Designing a nanobody against a DUF3892 domain-containing protein

The target, a DUF3892 domain-containing protein, is rich in acidic and basic residues. Charged side chains are comfortable in water, so a binder has to repay the cost of covering them with favorable interactions of its own.

Target sequence: MNSAEREEVVAVRKNDEGDIIAFKFATGREVDYKEAQLMAKAEQINNVSVIKGKDGDDHLRSNPDGTKANNLDQLPLF

Starting nanobody (VHH): QVQLQESGGGLVQAGGSLRLSCAASGSDDRISSAGWYRQAPGKEREFVAAILSSGSTLYADSVKGRFTISRDNAKNTVYLQMNSLKPEDTAVYYCAVLLERNRHAFYWGQGTQVTVSS

A model of the two together, with the target as the first chain:
Amino acid sequence: MNSAEREEVVAVRKNDEGDIIAFKFATGREVDYKEAQLMAKAEQINNVSVIKGKDGDDHLRSNPDGTKANNLDQLPLF
Amino acid sequence: QVQLQESGGGLVQAGGSLRLSCAASGSDDRISSAGWYRQAPGKEREFVAAILSSGSTLYADSVKGRFTISRDNAKNTVYLQMNSLKPEDTAVYYCAVLLERNRHAFYWGQGTQVTVSS
């Protein structure tokens, strides 16, 4: 079993309003929120998926059956 | 308003090759990241390949080793080189781009048909 091709989120960057604007992966790769959406639609990020929010826009969230960290907001900042 | 032009689709025999192009025009905004998706009749749209702003590339398992995504920044164009085509690659292929400045939405191409005959 090999998940080496998929990224694991280890940190997030937030703007002054607390919104996540970037992700850092265990590989050291950093992407902004929209690139992360592209990757999540491609199933290239472990335990993260794209969902439609109430505003009709795409949003990223942790999958319910992922790691113990089901909330991206709880990750360290970078 | 930015416009995407997809080209390069068509009918090809199994084992053959095609090169898809997705060119962005209509503004001075540049492609930051892009991807290719495909949809066969009666199936959900699926990921094929992506190229990130860093230049890193991603591929679906079903196309690894056969397809190559690339970018020509001077032409504001993304390509998908498809080799060793199989009948199961038959689908409408769509490019999706994220621009450098206008980052609130992905822009999608109109779709180009790829048909691989056995």
């Amino acid at each position: 079993m090999n998940s080496a091709e998929r990224e694991e989120v280890v940190a997030v960057r937030k703007n002054d309003e607390g919104d996540i604007i970037a992700f850092k992966f265990a590989t050291g790769r950093e992407v902004d929120y929209k690139e992360a959406q592209l990757m999540a639609k491609a199933e290239q990020i472990n335990n993260v998926s794209v969902i439609k929010g109430k505003d009709g826009d795409d949003h990223l969230r942790s999958n319910p059956d992922g790691t113990k960290a089901n909330n991206l907001d709880q990750l360290p900042l970078f | 308003q930015v416009q995407l032009q997809e080209s390069g689709g068509g009918l090809v025999q199994a084992g053959g090759s095609l090169r898809l192009s997705c060119a962005a025009s209509g503004s001075d905004d540049r492609i930051s990241s892009a991807g290719w998706y495909r949809q066969a009749p009666g199936k959900e749209r699926e990921f094929v390949a992506a190229i990130l702003s860093s230049g890193s590339t991603l591929y679906a398992d079903s196309v690894k080793g056969r397809f190559t995504i690339s970018r020509d920044n001077a032409k504001n164009t993304v390509y998908l080189q498809m080799n060793s085509l199989k009948p199961e690659d038959t689908a409408v292929y769509y490019c999706a781009v994220l621009l450098e400045r206008n980052r609130h939405a992905f822009y999608w191409g109109q779709g180009t048909q790829v048909t691989v005959s056995s």

Numbering runs sequentially along each chain, not by an antibody scheme. Every structure, gain, loss and neutral effect here is a computational estimate, not a measurement. Each variant is built on and compared with the template, the best design so far. The first template is the starting nanobody, which has no reliable modelled placement on the target.

Variant Ser33Gly/Leu98Phe is predicted to be affinity-lowering. It removes a CDR1 side chain and puts an aromatic ring in CDR3. Neither design docks convincingly, so contacts cannot explain the loss.

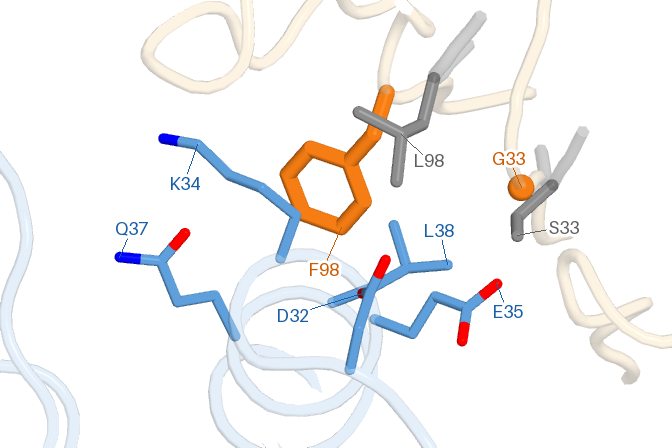
Ser33Gly and Leu98Phe, with old side chains in gray, new in orange, and target residues including Lys34, Glu35 and Leu38 in blue. Each close-up shows one of several predicted models, with close polar atoms joined by dashes; some don't hold up in repeat predictions, and the text doesn't count them.

For the Ser33Pro/Leu52Ile/Ser56Leu variant, computed affinity stays about level. Stiffening CDR1 and making CDR2 more hydrophobic leaves the placement unresolved, and the template stands.

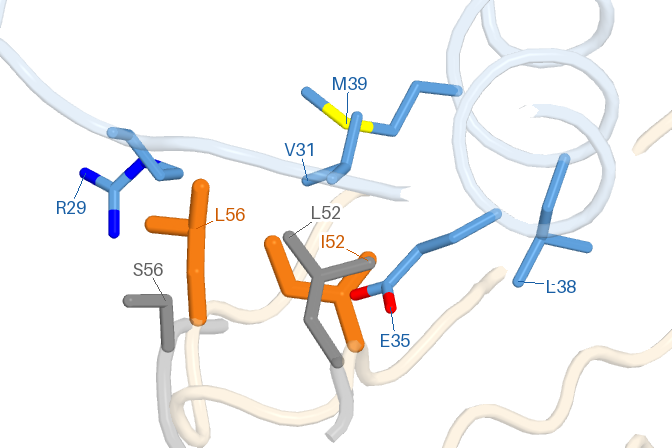
Leu52Ile and Ser56Leu with target Arg29, Glu35, Leu38 and Met39.

The modelled verdict on Asp28Gly/Ser56Thr is improved binding, and this variant becomes the template. The nanobody now settles against the target helix bearing Lys34, Glu35, Leu38 and Met39. Neither new residue touches the target consistently, so the benefit may be indirect, perhaps through the shapes of CDR1 and CDR2.

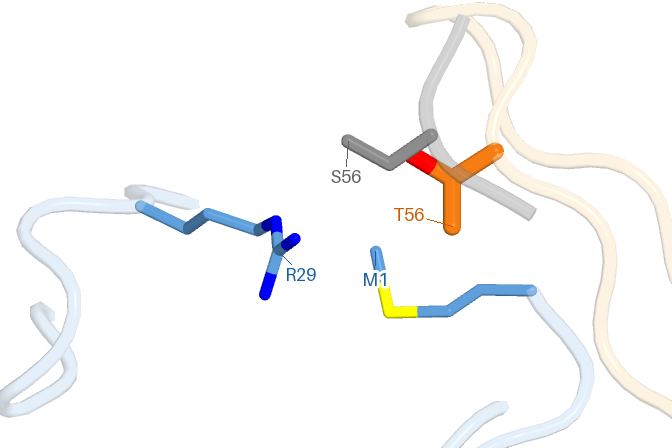
Ser56Thr with target Met1 and Arg29.

Leu52Pro/Ser53Gly/Phe106Pro on the binder takes predicted binding down. In the template, Leu52 lies against target Glu35, Leu38 and Met39, Ser53 hydrogen-bonds to target Glu35, and Phe106 covers target Lys34 and Leu38. The variant gives up all three side chains, and its prolines may also distort the backbone. It has no dependable pose and is dropped.

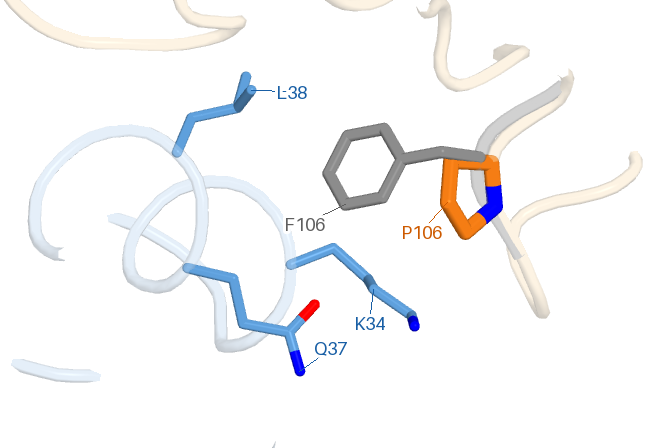
Phe106Pro laid onto the template's pose, with target Lys34, Gln37 and Leu38.

Modelled engagement of the target by the Ser32Ala/Asn102Asp/Ala105Arg variant strengthens, and all three changes carry forward. Before and after, binder position 32 only brushes target Glu35, position 105 brushes target Lys34, and position 102 makes no lasting contact. Binder framework residue Tyr37 does move from target Lys41 to Leu38, but the gain cannot be assigned to any one change.

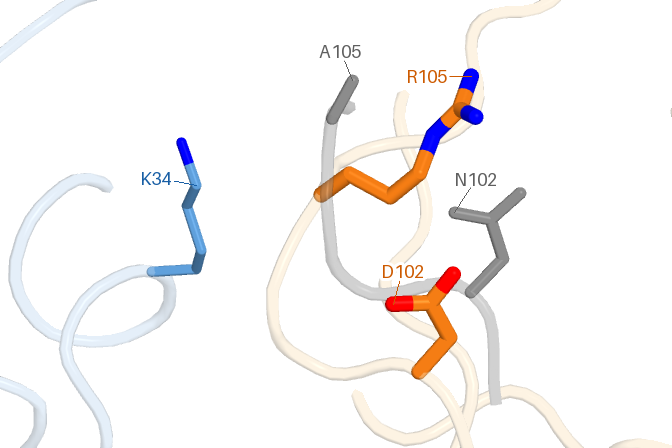
Ala105Arg and Asn102Asp with target Lys34.

Variant Leu52Tyr/Ser53Asn/Phe106Tyr is predicted to be strongly affinity-lowering, and it loses its defined placement. Two binder side chains that cover target Leu38 become larger and more polar, while the serine bonded to target Glu35 becomes a longer amide. Crowding or burial of hydroxyl groups could be responsible. The template stays.

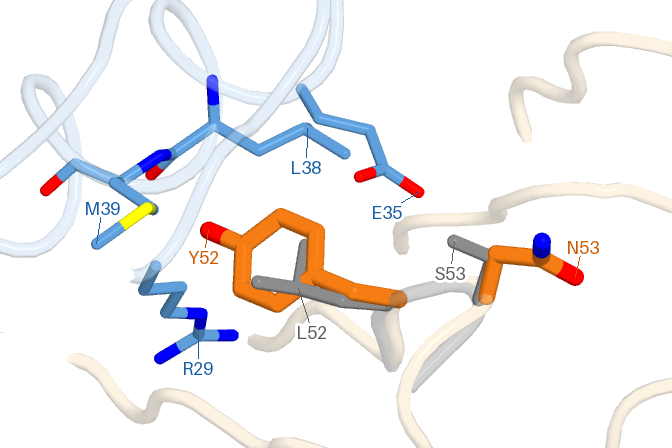
Leu52Tyr and Ser53Asn laid onto the template's pose, with target Glu35, Leu38 and Met39.

For the Ser33Gln/Ala34Lys/Arg105Ile variant, expected affinity falls sharply. The template's Ser33 rests on target Glu35, while its Ala34 and Arg105 graze target Leu38 and Lys34, respectively. Long side chains at the two CDR1 positions may not fit so near the helix. No clear pose remains, and the changes are discarded.

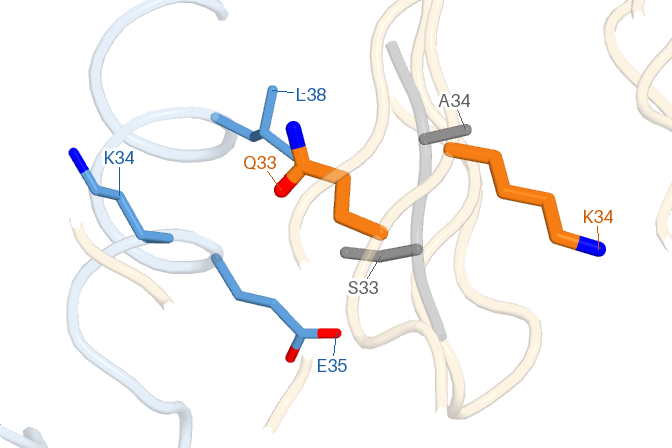
Ser33Gln and Ala34Lys laid onto the template's pose, with target Lys34, Glu35 and Leu38.

The computed verdict on Ser54Gln/Leu98Pro/Phe106Tyr is greatly reduced binding, so the template holds. Its Ser54 hydrogen-bonds to target Arg29, and its Leu98 and Phe106 both lean on target Lys34. The variant cannot be placed reliably. Proline removes a backbone NH and may disturb the base of CDR3, though the other changes could matter too.

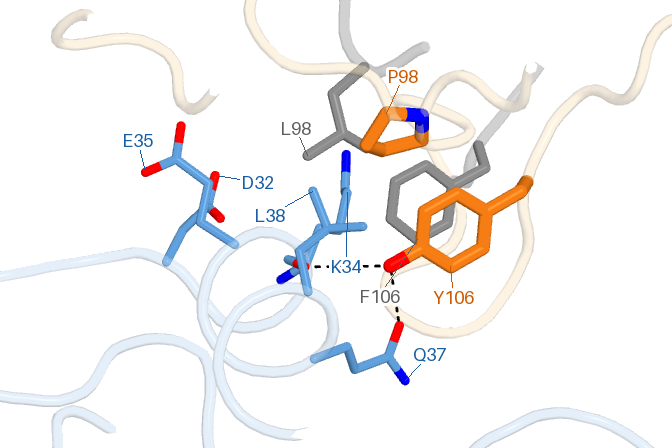
Phe106Tyr and Leu98Pro with target Asp32, Lys34 and Leu38.

Ala32Ser/Leu52Phe/Ser53Val on the binder sends predicted binding far down and is not kept. Position 32 had little contact to lose, but valine lacks the hydroxyl that serine offers target Glu35, and phenylalanine may be too bulky against target Leu38 and Met39. With the pose now uncertain, these remain inferences.

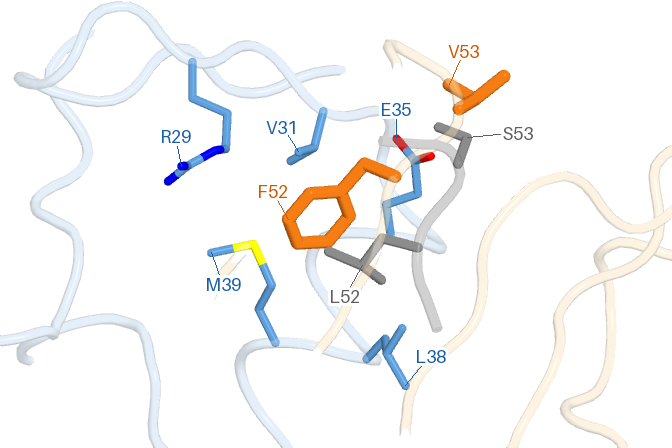
Leu52Phe and Ser53Val with target Glu35, Leu38 and Met39.

Computed engagement by the Leu98Thr variant intensifies greatly, and it becomes the template. Threonine sits against target Lys34 as leucine did, and binder Tyr37 regains its packing on target Lys41. This single change can be credited directly. A smaller, polar side chain that keeps an ordinary backbone plausibly suits these charged surroundings and lets the helix seat better.

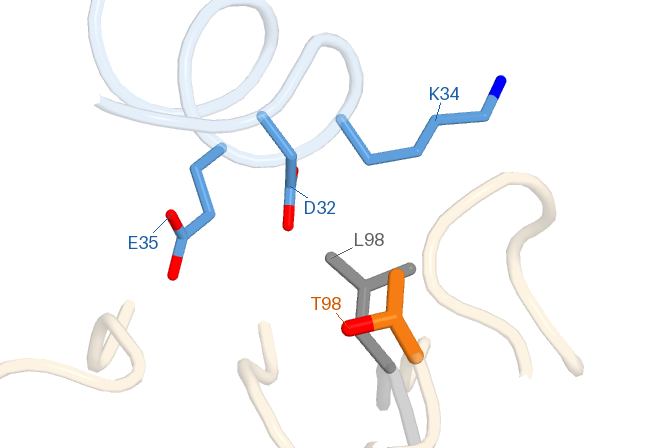
Leu98Thr with target Asp32, Lys34 and Glu35.

Variant Leu58Phe is predicted to be affinity-preserving. This CDR2 leucine touches target Leu38, Met39 and Ala42, whereas phenylalanine keeps the last two and exchanges Leu38 for Gln44. The trade appears even, suggesting room for either hydrophobic shape. The template retains leucine.

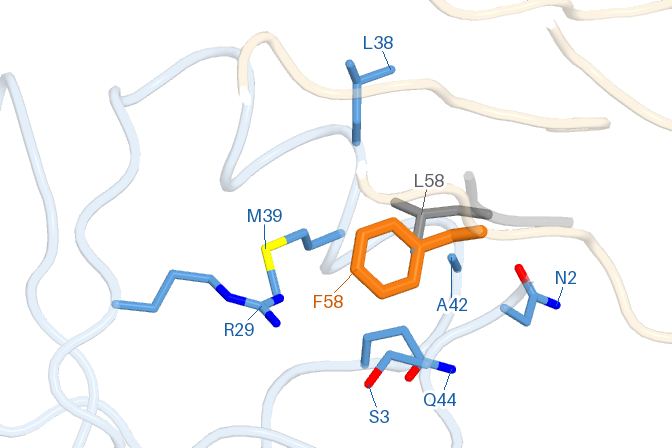
Leu58Phe with target Leu38, Met39, Ala42 and Gln44.

For the Gly35Leu/His104Ser variant, modelled affinity falls, and neither change is kept. The new leucine packs against target Leu38, which glycine hardly reached, while binder position 104 still only skims target Lys34. Binder Tyr37 gains a hydrogen bond to target Lys41, and binder Arg103 gains a salt bridge to target Glu35. However, Tyr37 loses its packing on target Leu38, so the leucine may displace a more useful neighbor.

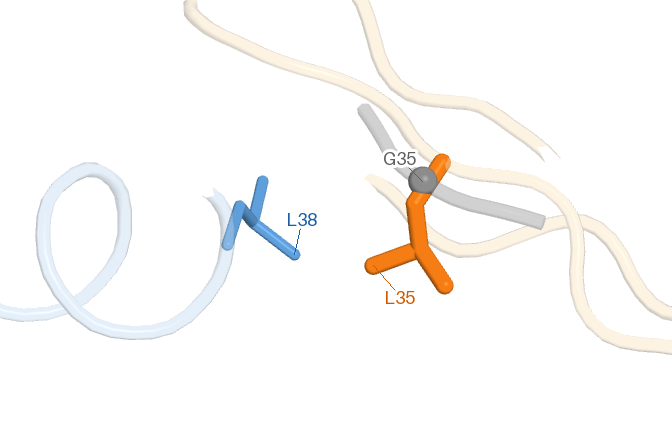
Gly35Leu with target Leu38.

The predicted verdict on Ser53His is essentially unchanged binding. Histidine preserves the backbone hydrogen bond to target Glu35 and replaces serine's second hydrogen bond with packing on the same residue, which seems to compensate. Serine stays in the template.

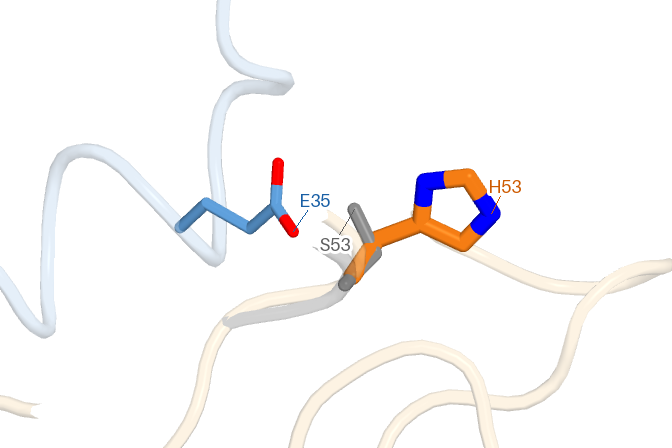
Ser53His with target Glu35.

Ala34Gln/Ser53Asn on the binder brings computed binding far below that of the template, which stands. The pose shifts, binder positions 34 and 53 lose touch with target Leu38 and Glu35, and binder Tyr37 leaves target Lys41. Since position 53 accepts histidine, size alone there is an unlikely cause. Crowding at binder position 34 is plausible, but that change is not tested alone.

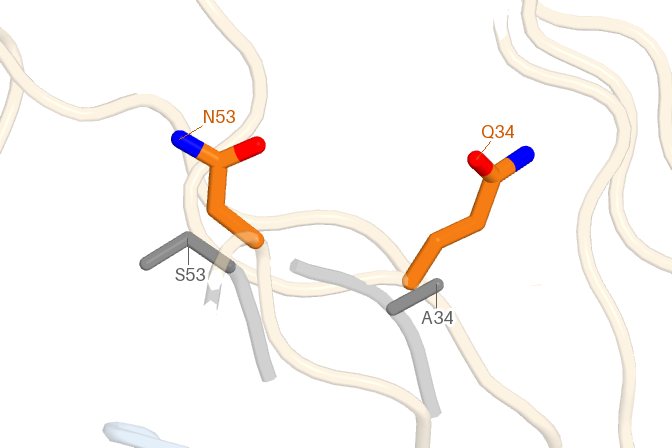
Ser53Asn and Ala34Gln, with the template laid onto the variant's pose.

Predicted engagement by the Thr56Ser/Arg103Lys variant wanes steeply, and it is set aside. Binder position 56 has only a glancing contact with target Arg29 either way. Binder Arg103 packs against and forms a salt bridge with target Asp32, on the strand before the helix, whereas lysine scarcely reaches target Asp32 and Lys34. This suggests that arginine's reach and flat guanidinium group matter beyond its charge, though the two changes are not separated.

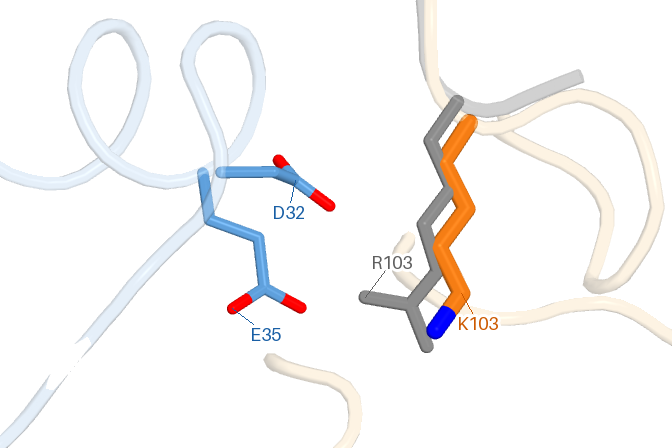
Arg103Lys with target Asp32 and Glu35.

Variant Ala34Leu/Leu52Arg/Phe106Leu is computed to be strongly affinity-lowering and is dropped. The nanobody adopts a different pose. Its Arg52 pairs with target Glu43 and hydrogen-bonds to the backbone of target Lys41, its Leu106 meets target Ala4 and Arg6, and its Leu34 grazes target Gln44. These new contacts apparently fail to replace the hydrophobic packing around target Leu38.

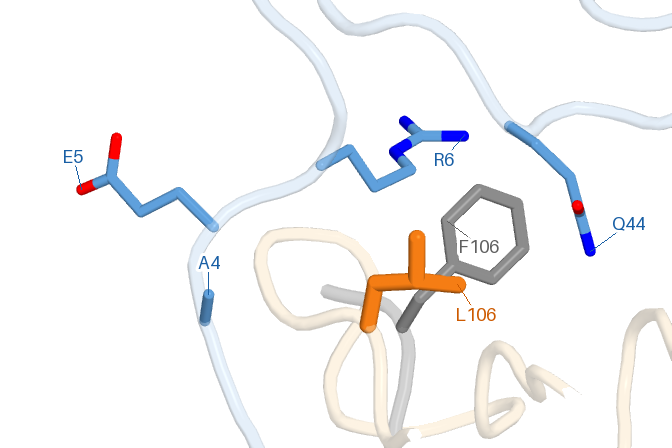
Phe106Leu with target Ala4, Glu5, Arg6 and Gln44, the template laid onto the variant's pose.

The best design overall is the Leu98Thr template, which also carries Asp28Gly, Ser32Ala, Ser56Thr, Asn102Asp and Ala105Arg. Its predicted binding is far better than the starting nanobody's, with moderate confidence in the modelled interface.

Final sequence: QVQLQESGGGLVQAGGSLRLSCAASGSGDRIASAGWYRQAPGKEREFVAAILSSGTTLYADSVKGRFTISRDNAKNTVYLQMNSLKPEDTAVYYCAVTLERDRHRFYWGQGTQVTVSS

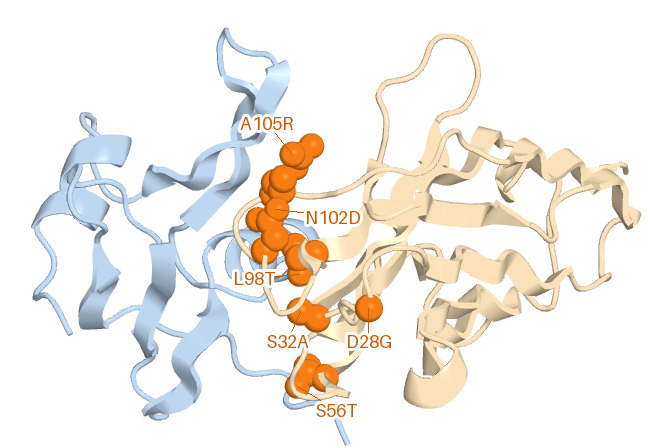
The whole final complex, with the target in pale blue, the binder in pale orange, and side chains that differ from the start as orange spheres.

The predictions favor a binder that covers the hydrophobic face of the target helix and meets its charged borders with polar groups. Binder Tyr37, Ala50, Leu52, Leu58 and Phe106 surround target Leu38, the two leucines also reach target Met39, and framework Phe47 covers target Lys41 and Ala42. Position 58 takes leucine or phenylalanine. At the borders, the models favor a small polar threonine at 98 against target Lys34, arginine at 103 for target Asp32, and serine or histidine at 53 holding the backbone hydrogen bond to target Glu35, on which binder Ser33 also rests.

The models disfavor long side chains at binder positions 33 to 35, aromatic or charged replacements for Leu52, tyrosine or leucine in place of Phe106, proline at 52, 98 or 106, and lysine at 103. Each of these warnings comes from variants with several changes, so none is established for that residue alone.